# Editing a minibinder against a YbjN domain-containing protein

A tryptophan lay on a strand of the target, a YbjN domain-containing protein from Actinomycetota, offering its broad ring to a site of mixed aromatic and charged residues. The starting binder had 67 residues, with a short strand and two helices.

Target sequence: MADDTAAAHVPDDPYADDPPTTPEELGRIEALVDAWAARELADNPVVAAVERGDESGVRRWFVRVHGEEKDVSTIWLTLRQRTLHYETYVMPAPEENHARFYEHLLRRNIALTGVAFAIGIEDAVFLHGAIPARTVDEVALDRILGVVYATVEQCFRPALRIGYASRFA

Starting binder sequence: MKRILTAKSTLPEVFAEALSRLVSKYEKKIKEASGDSEKVSELIKEFEQKIKLLELMYKVVQRYESN

The two are predicted to dock like this:
């Protein structure tokens, strides 16, 4: 009994604590993300497209942006039961200098807030993060888009010069 | 399938725009480097590699989204 000494042995209101994310609250958050994405598409010059994922019951958005260093990036947003996940594919696995390449990305991670580089499928480089679903609002979404965009813009060329050095020799 | 948010562009159209922007970017860089043949050659090589990477990354994104 980890915490049975709490006054909670009283069998009164099971909802006295903050409720978990409900289906109704998830629906409200989904509508908030939809509205945010529509405004970004209309007003943010780097946002080229926004699409929803096709799978029924899966709350996903594909936010496509153009950058100066990386010509197109897609940010995948997925609203799950308790979290909003965000992820972007940065670049393929390096062709050379693997140890130096991945070390470079790991060293960048320490300075990042809310995102991290990771090795994903096919040893490709992803940038990903998550926040609690209940904290999703326009300010949080703006920050997510901003940090993902800026991080990719800052890392793309330096990482290419390490992992694809022969192509750019 | 997307009902409300994708009014402007599809993934192929976003890729085509990216290619167009890449072309314009390197045309400008090469024009600014005119008179320096070594720099121009370097820029052309870089441009060709950027095109190849863009095409590869497009196919990866397309595959990941198709599931």
């Amino acid at each position: 009994m980890a915490d049975d000494t709490a006054a909670a042995h009283v069998p009164d209101d099971p909802y006295a604590d903050d409720p978990p994310t409900t289906p109704e609250e998830l629906g409200r958050i989904e509508a908030l993300v939809d509205a945010w994405a529509a405004r970004e598409l209309a007003d943010n010059p780097v946002v080229a497209a926004v699409e929803r994922g096709d799978e029924s019951g899966v709350r996903r958005w594909f936010v496509r942006v153009h950058g100066e260093e990386k010509d197109v990036s897609t940010i995948w947003l997925t609203l799950r039961q308790r979290t909003l996940h965000y992820e972007t594919y940065v670049m393929p696995a390096p062709e050379e200098n693997h140890a130096r390449f991945y070390e470079h990305l790991l060293r960048r991670n320490i300075a990042l807030t809310g995102v991290a580089f990771a090795i994903g499928i096919e040893d490709a480089v992803f940038l990903h993060g998550a926040i609690p679903a209940r904290t999703v609002d326009e300010v949080a979404l703006d920050r997510i888009l901003g940090v993902v965009y800026a991080t990719v813009e800052q890392c793309f060329r330096p990482a290419l010069r390490i992992g694809y050095a022969s192509r750019f020799a | 399938m997307k009902r409300i948010l994708t009014a402007k562009s599809t993934l192929p159209e976003v890729f085509a725009e990216a290619l167009s922007r890449l072309v314009s970017k390197y045309e400008k860089k090469i024009k600014e480097a005119s008179g320096d043949s070594e720099k121009v050659s370097e820029l052309i090589k870089e441009f060709e590699q950027k095109i190849k990477l863009l095409e590869l990354m497009y196919k990866v994104v397309q595959r990941y989204e198709s599931n």

Every structure and outcome below was a computational prediction, and none was tested experimentally. Each candidate was made from the current lead, the best design up to that point.

## R21S

Shortening arginine to serine in the binder's first helix, R21S, was computed to be strongly unfavorable. R21 had rested against target H66, whereas serine made no lasting contact. Binder E17 also lost its contact with H66, and binder L5 left target D34. The long arginine may have helped seat the helix against the histidine's loop. The starting design remained the current lead.

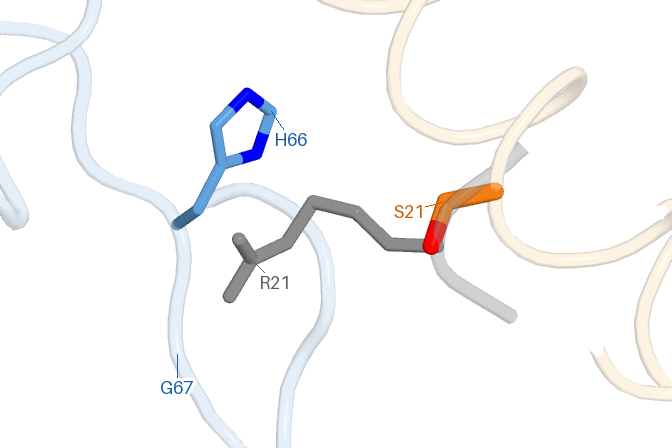
R21S near target H66 and G67, with the old side chain in gray, the new one in orange and target residues in blue. Dashes in these pictures mark polar contacts in a single prediction; some don't hold up in repeat predictions, and the text doesn't count them.

## L11H and K25T

This candidate paired L11H and K25T in the first helix, and was computed to be highly unfavorable. Binder L11 had packed against target R64, and binder K25 had hydrogen-bonded to the backbone of target E68. The edited binder could not be placed reliably, so its contacts were unknown. Histidine's polarity or threonine's short reach could have been responsible. Neither edit was kept.

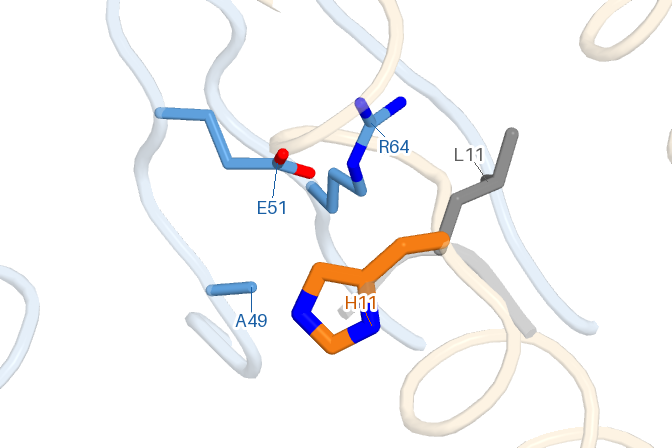
L11H, overlaid on the earlier design's pose, with target A49, E51 and R64.

## S9Q and M57D

Together, S9Q in the loop before the first helix and M57D in the second helix were computed to be favorable. Position 9 only grazed the target before and after. Binder M57 had lain against target K70, Y89, P92 and F156; aspartate kept the Y89 contact and formed a salt bridge with K70.

Elsewhere, binder K45 gained a hydrogen bond to the backbone of target A169, binder L56 left target P92, and binder K52 approached the like-charged target R167. Pairing a charge with K70 was a plausible source of the gain, though neither edit was tried alone. This candidate became the current lead.

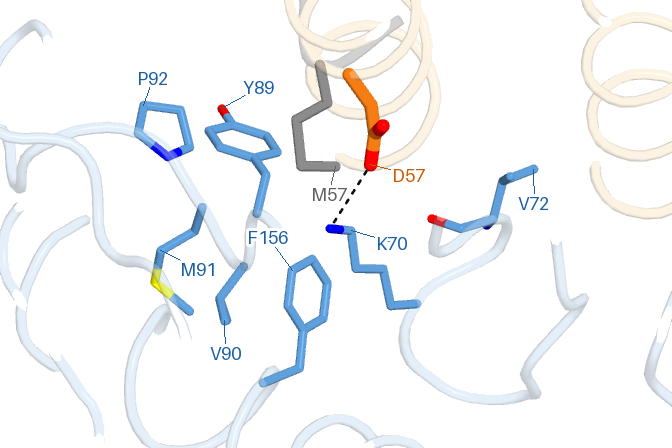
M57D among target residues including K70, Y89, P92 and F156.

## R3H and Q9Y

R3H in the binder's strand, combined with Q9Y in the loop, was computed to be very unfavorable and was dropped. Binder R3 had brushed target R52, and binder Q9 had brushed target A48 and A49. Neither replacement held a contact, and the hydrogen bond from binder K45 to target A169 disappeared. These small losses did not readily explain so large a setback.

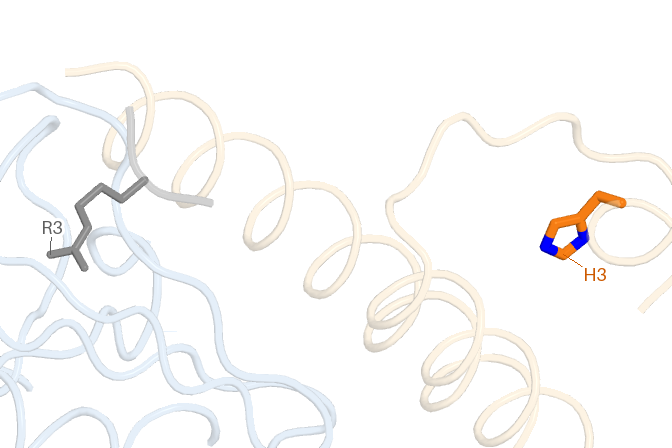
R3H, with the old binder overlaid on the new pose and no target residue near enough to draw.

## F15L

The single first-helix edit F15L was computed to be unfavorable by a wide margin. The binder's phenylalanine had packed against target V72, while leucine found no stable partner. Since both are hydrophobic, the ring's size and shape probably mattered, either for reaching V72 or for supporting the binder's own fold. F15 stayed.

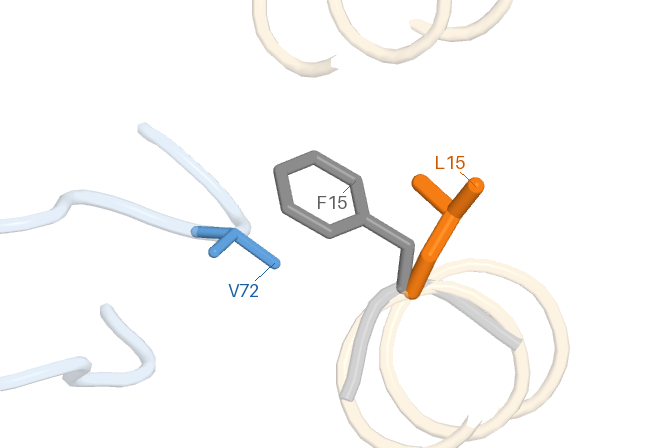
F15L beside target V72.

## K45L

In the second helix, K45L was computed to be roughly neutral. The lysine's hydrogen bond to the backbone of target A169 gave way to a glancing contact with target R167. A leucine side chain cannot donate such a bond, so this link to the target's terminal residue appeared to be worth little. The current lead was unchanged.

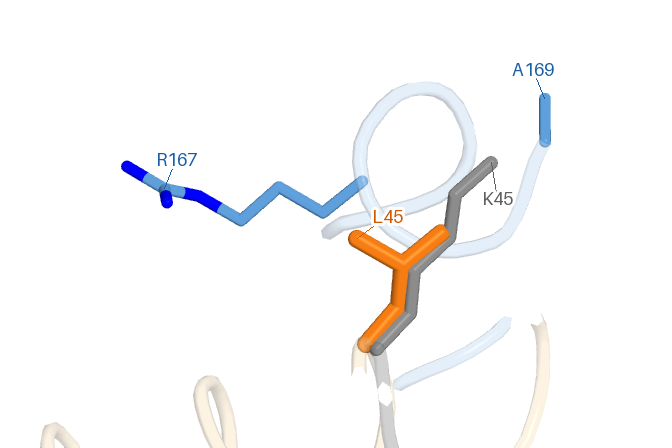
K45L with target R167 and A169.

## R3M and A7D

A candidate carrying R3M in the strand and A7D in the following loop was computed to be unfavorable. Methionine lost the arginine's faint contact with target R52. Binder A7 had sat against target A49, but aspartate merely skimmed target L41. A carboxylate may have been poorly suited to those nonpolar neighbors, although the two effects could not be separated. Both edits were discarded.

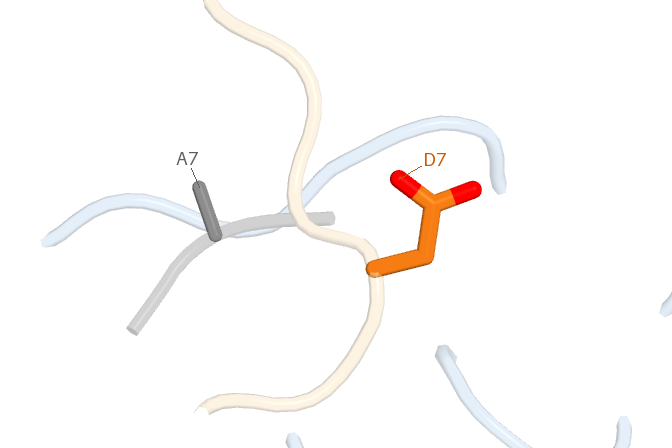
A7D, with the old binder superimposed on the new pose and no target residue in drawing range.

## F15G and V61P

Editing both helices, with F15G in the first and V61P in the second, was computed to be strongly unfavorable. Binder F15 had contacted target V72, and binder V61 had lightly touched target R64, T74 and W76. No dependable binding arrangement emerged for the candidate, which was set aside. Glycine loosens helices and proline interrupts their backbone hydrogen bonds, so damage to the fold may have compounded the loss of the ring.

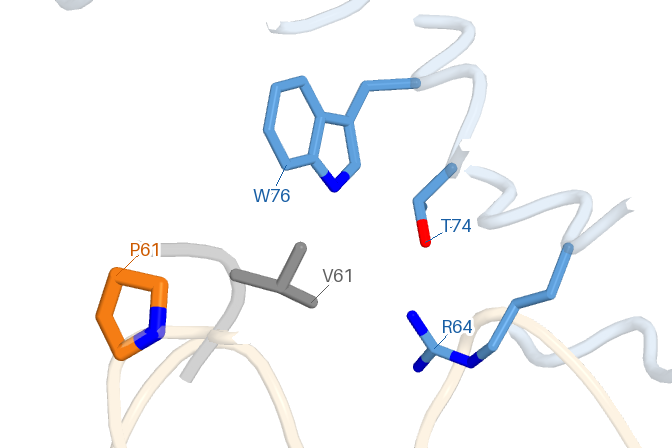
V61P, placed on the earlier design's pose, with target R64, T74 and W76.

## R3E and K45L

When R3E accompanied K45L, the computed outcome was essentially unchanged, and neither edit was adopted. Glutamate formed no steady contact, even with the oppositely charged target R52 that arginine had grazed. Binder L45 again traded the bond to target A169 for a light touch on R167.

Because K45L alone had been neutral, position 3 seemed to tolerate charge reversal. That cast suspicion on Q9Y and A7D in the earlier pairs, without proving either responsible.

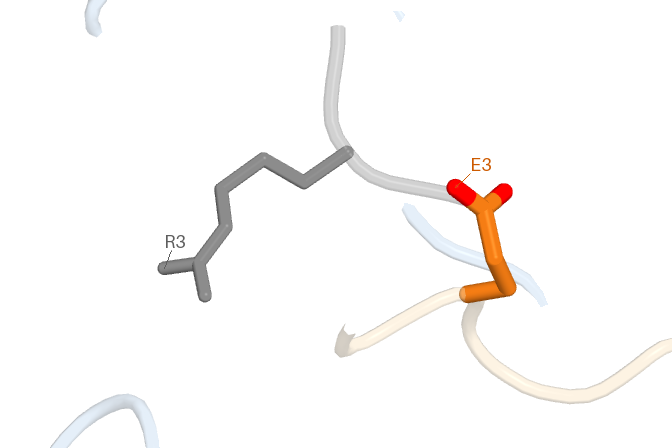
R3E, with the old binder aligned to the new pose and no target residue close enough to show.

## T6I and Y64R

The loop edit T6I and the second-helix edit Y64R were jointly computed to be favorable. Binder T6 had only skimmed target L41 and V50, whereas the more hydrophobic isoleucine settled against target A38. Binder Y64 had packed against target W76 and F126. Arginine kept the W76 contact and added a salt bridge to target E87, despite lying near the positive target R60.

Better nonpolar packing, the new charge pair or both might have helped. The two edits entered the current lead together.

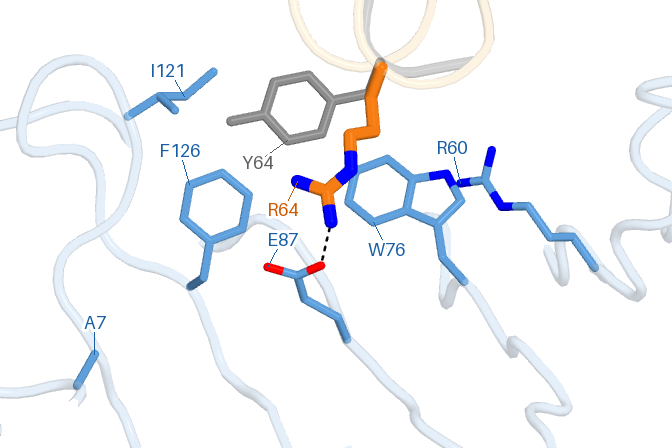
Y64R with target residues including R60, W76, E87 and F126.

## Q49L

On its own, Q49L in the second helix was computed to be favorable. Glutamine had lain against target R167 and F168; leucine retained both and added target Y164. A nonpolar side chain probably fitted this aromatic patch better than an amide did.

Salt bridges shifted too: binder E46 gained one with target R161 and binder K50 with target E69, while binder K25 lost one with target E68. Part of the benefit could therefore have been indirect. Q49L was carried forward.

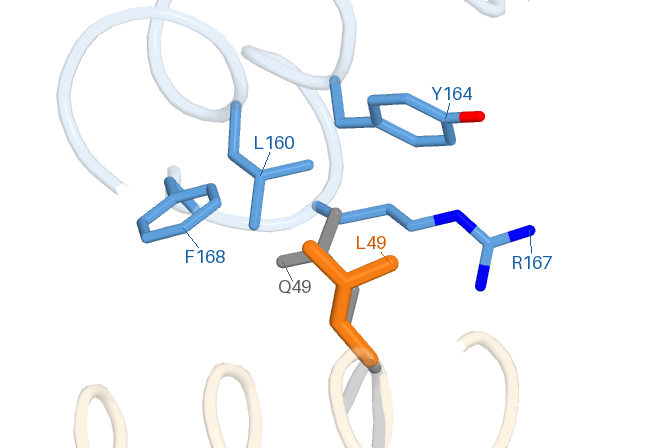
Q49L with target L160, Y164, R167 and F168.

## E17T and N67D

E17T in the first helix and N67D at the binder's end were computed to make little difference. Threonine packed against target H66 as glutamate had, suggesting that this contact needed no negative charge. Position 67 stayed peripheral, grazing target R60 before and both E55 and R60 afterward. Binder L49 also picked up target L160, but the current lead stood.

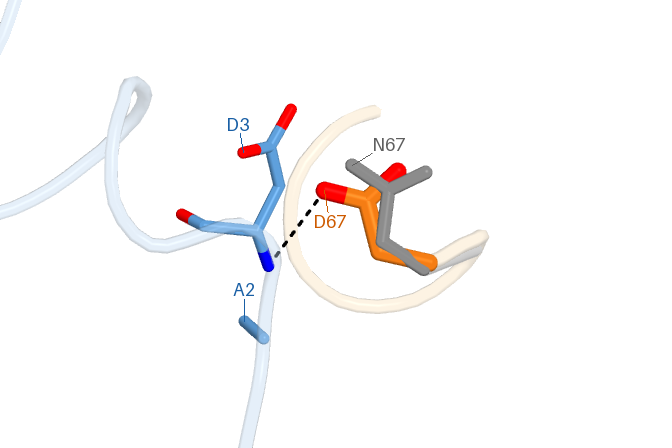
N67D with target A2 and D3.

## I4Y

Placing a tyrosine in the binder's strand, I4Y, was computed to be about neutral. Isoleucine had scarcely reached target E51 and R52, while the larger ring packed against R52. Binder R3 lost its own packing there, so one contact may simply have replaced another. Binder L49 gained target L160, and binder K39 replaced K50 as a like charge near target R157. The edit was not retained.

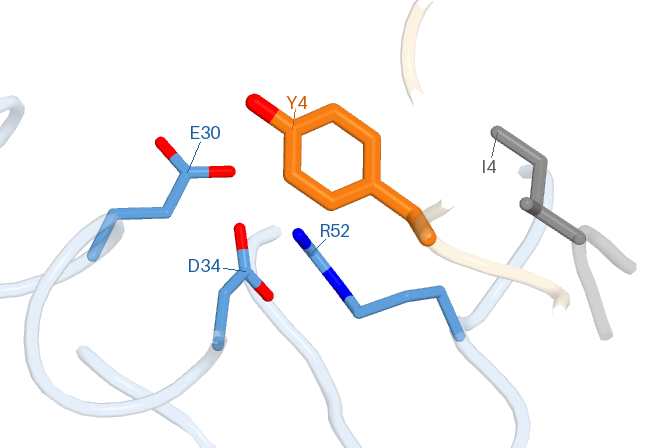
I4Y with target E30, D34 and R52, the old binder overlaid on the new pose.

## R21E and E65A

The combination of R21E in the first helix and E65A in the second was computed to be highly unfavorable. Position 21 went from packing against target H66 to hardly meeting it. Binder E65 had packed against target F62 and W76, hydrogen-bonded to W76 and formed a salt bridge with target R64. Alanine only brushed target D54 and F62.

Binder E17 also lost target H66, and binder A18 and L22 lost target D71, though binder V61 gained target T74. Either edit could have been costly: R21S had already shown position 21 to be sensitive, and alanine could make none of E65's side-chain polar bonds. Both were rejected.

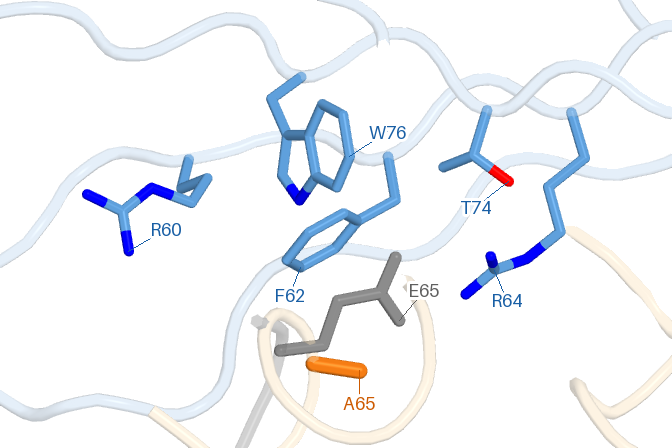
E65A with target R60, F62, R64, T74 and W76.

## R64V

Changing the binder's second-helix arginine to valine, R64V, was computed to be neither favorable nor unfavorable. Valine gave up the salt bridge to target E87 but removed the like-charge pairing with target R60, to which its backbone now hydrogen-bonded. Packing against target W76 persisted. The salt bridge thus seemed dispensable, perhaps because repulsion had offset it. The current lead kept arginine.

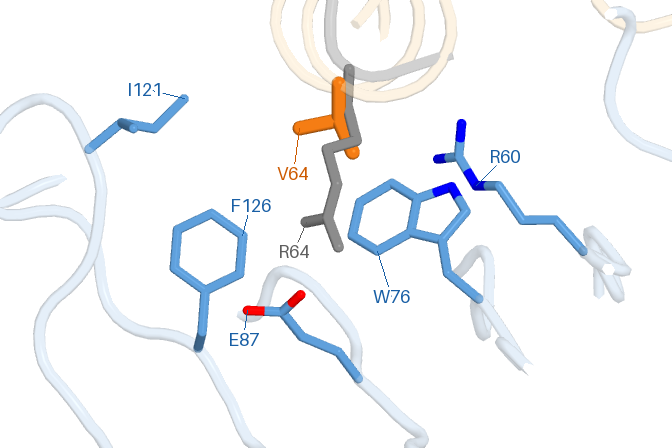
Binder R64V with target R60, W76, E87, I121 and F126.

## Q9R

The loop edit Q9R left the computed outcome about level. Glutamine had grazed target A48, A49 and E51, whereas arginine packed against A48 and hydrogen-bonded to its backbone. Binder R21 also gained a bond to the backbone of target G67. The contacts did not explain why these additions brought no benefit, and Q9 stayed.

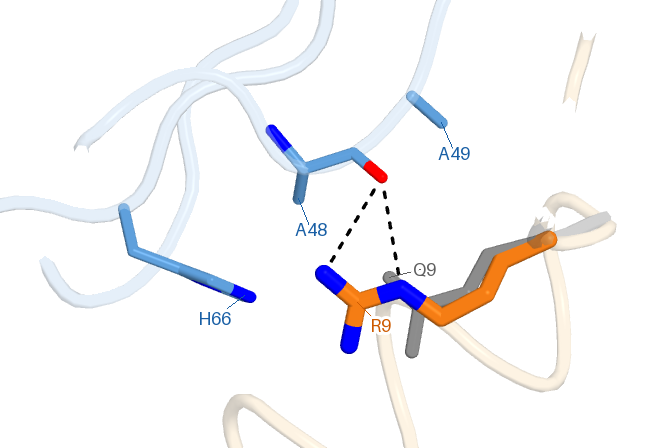
Q9R with target A48, A49 and H66.

## The resulting design

The best design was the Q49L candidate, which also carried T6I, S9Q, M57D and Y64R. It was computed to be far more favorable than the start, and its interface was predicted with confidence.

Final binder sequence: MKRILIAKQTLPEVFAEALSRLVSKYEKKIKEASGDSEKVSELIKEFELKIKLLELDYKVVQRRESN

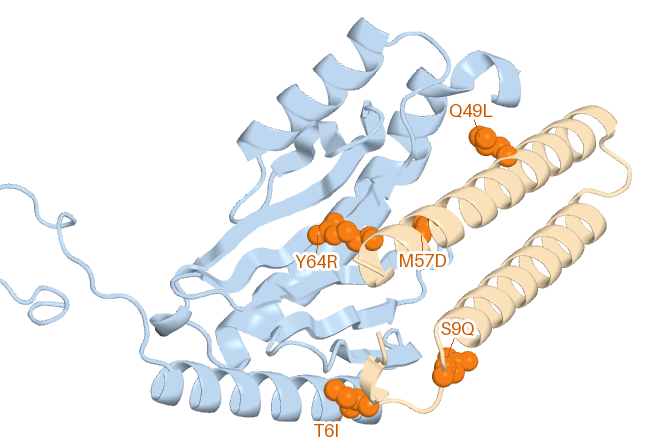
The whole final complex, with the target in pale blue, the binder in pale orange and side chains that differ from the start as orange spheres.

## What this target wanted from a binder

Along the binder's second helix, the predictions favored leucine at position 49 against target Y164 and F168, the only gain traced to a single edit. They also favored aspartate at 57 near target K70 and, in the loop, isoleucine at 6 near target A38 and V50, though each arrived with a partner edit. Beside target W76, binder position 64 accepted arginine or valine, while glutamate at 65 appeared worth preserving for its bonds to target W76 and R64.

In the first helix, the predictions favored phenylalanine at 15 against target V72 and arginine at 21 against target H66. Binder L11 and K25 also seemed worth keeping, on evidence from a paired edit. Added contacts at binder positions 4 and 9 brought no computed gain. The predictions argued against shortening F15 or R21 and, less certainly, against aspartate at 7, tyrosine at 9 and helix-breaking residues within either helix.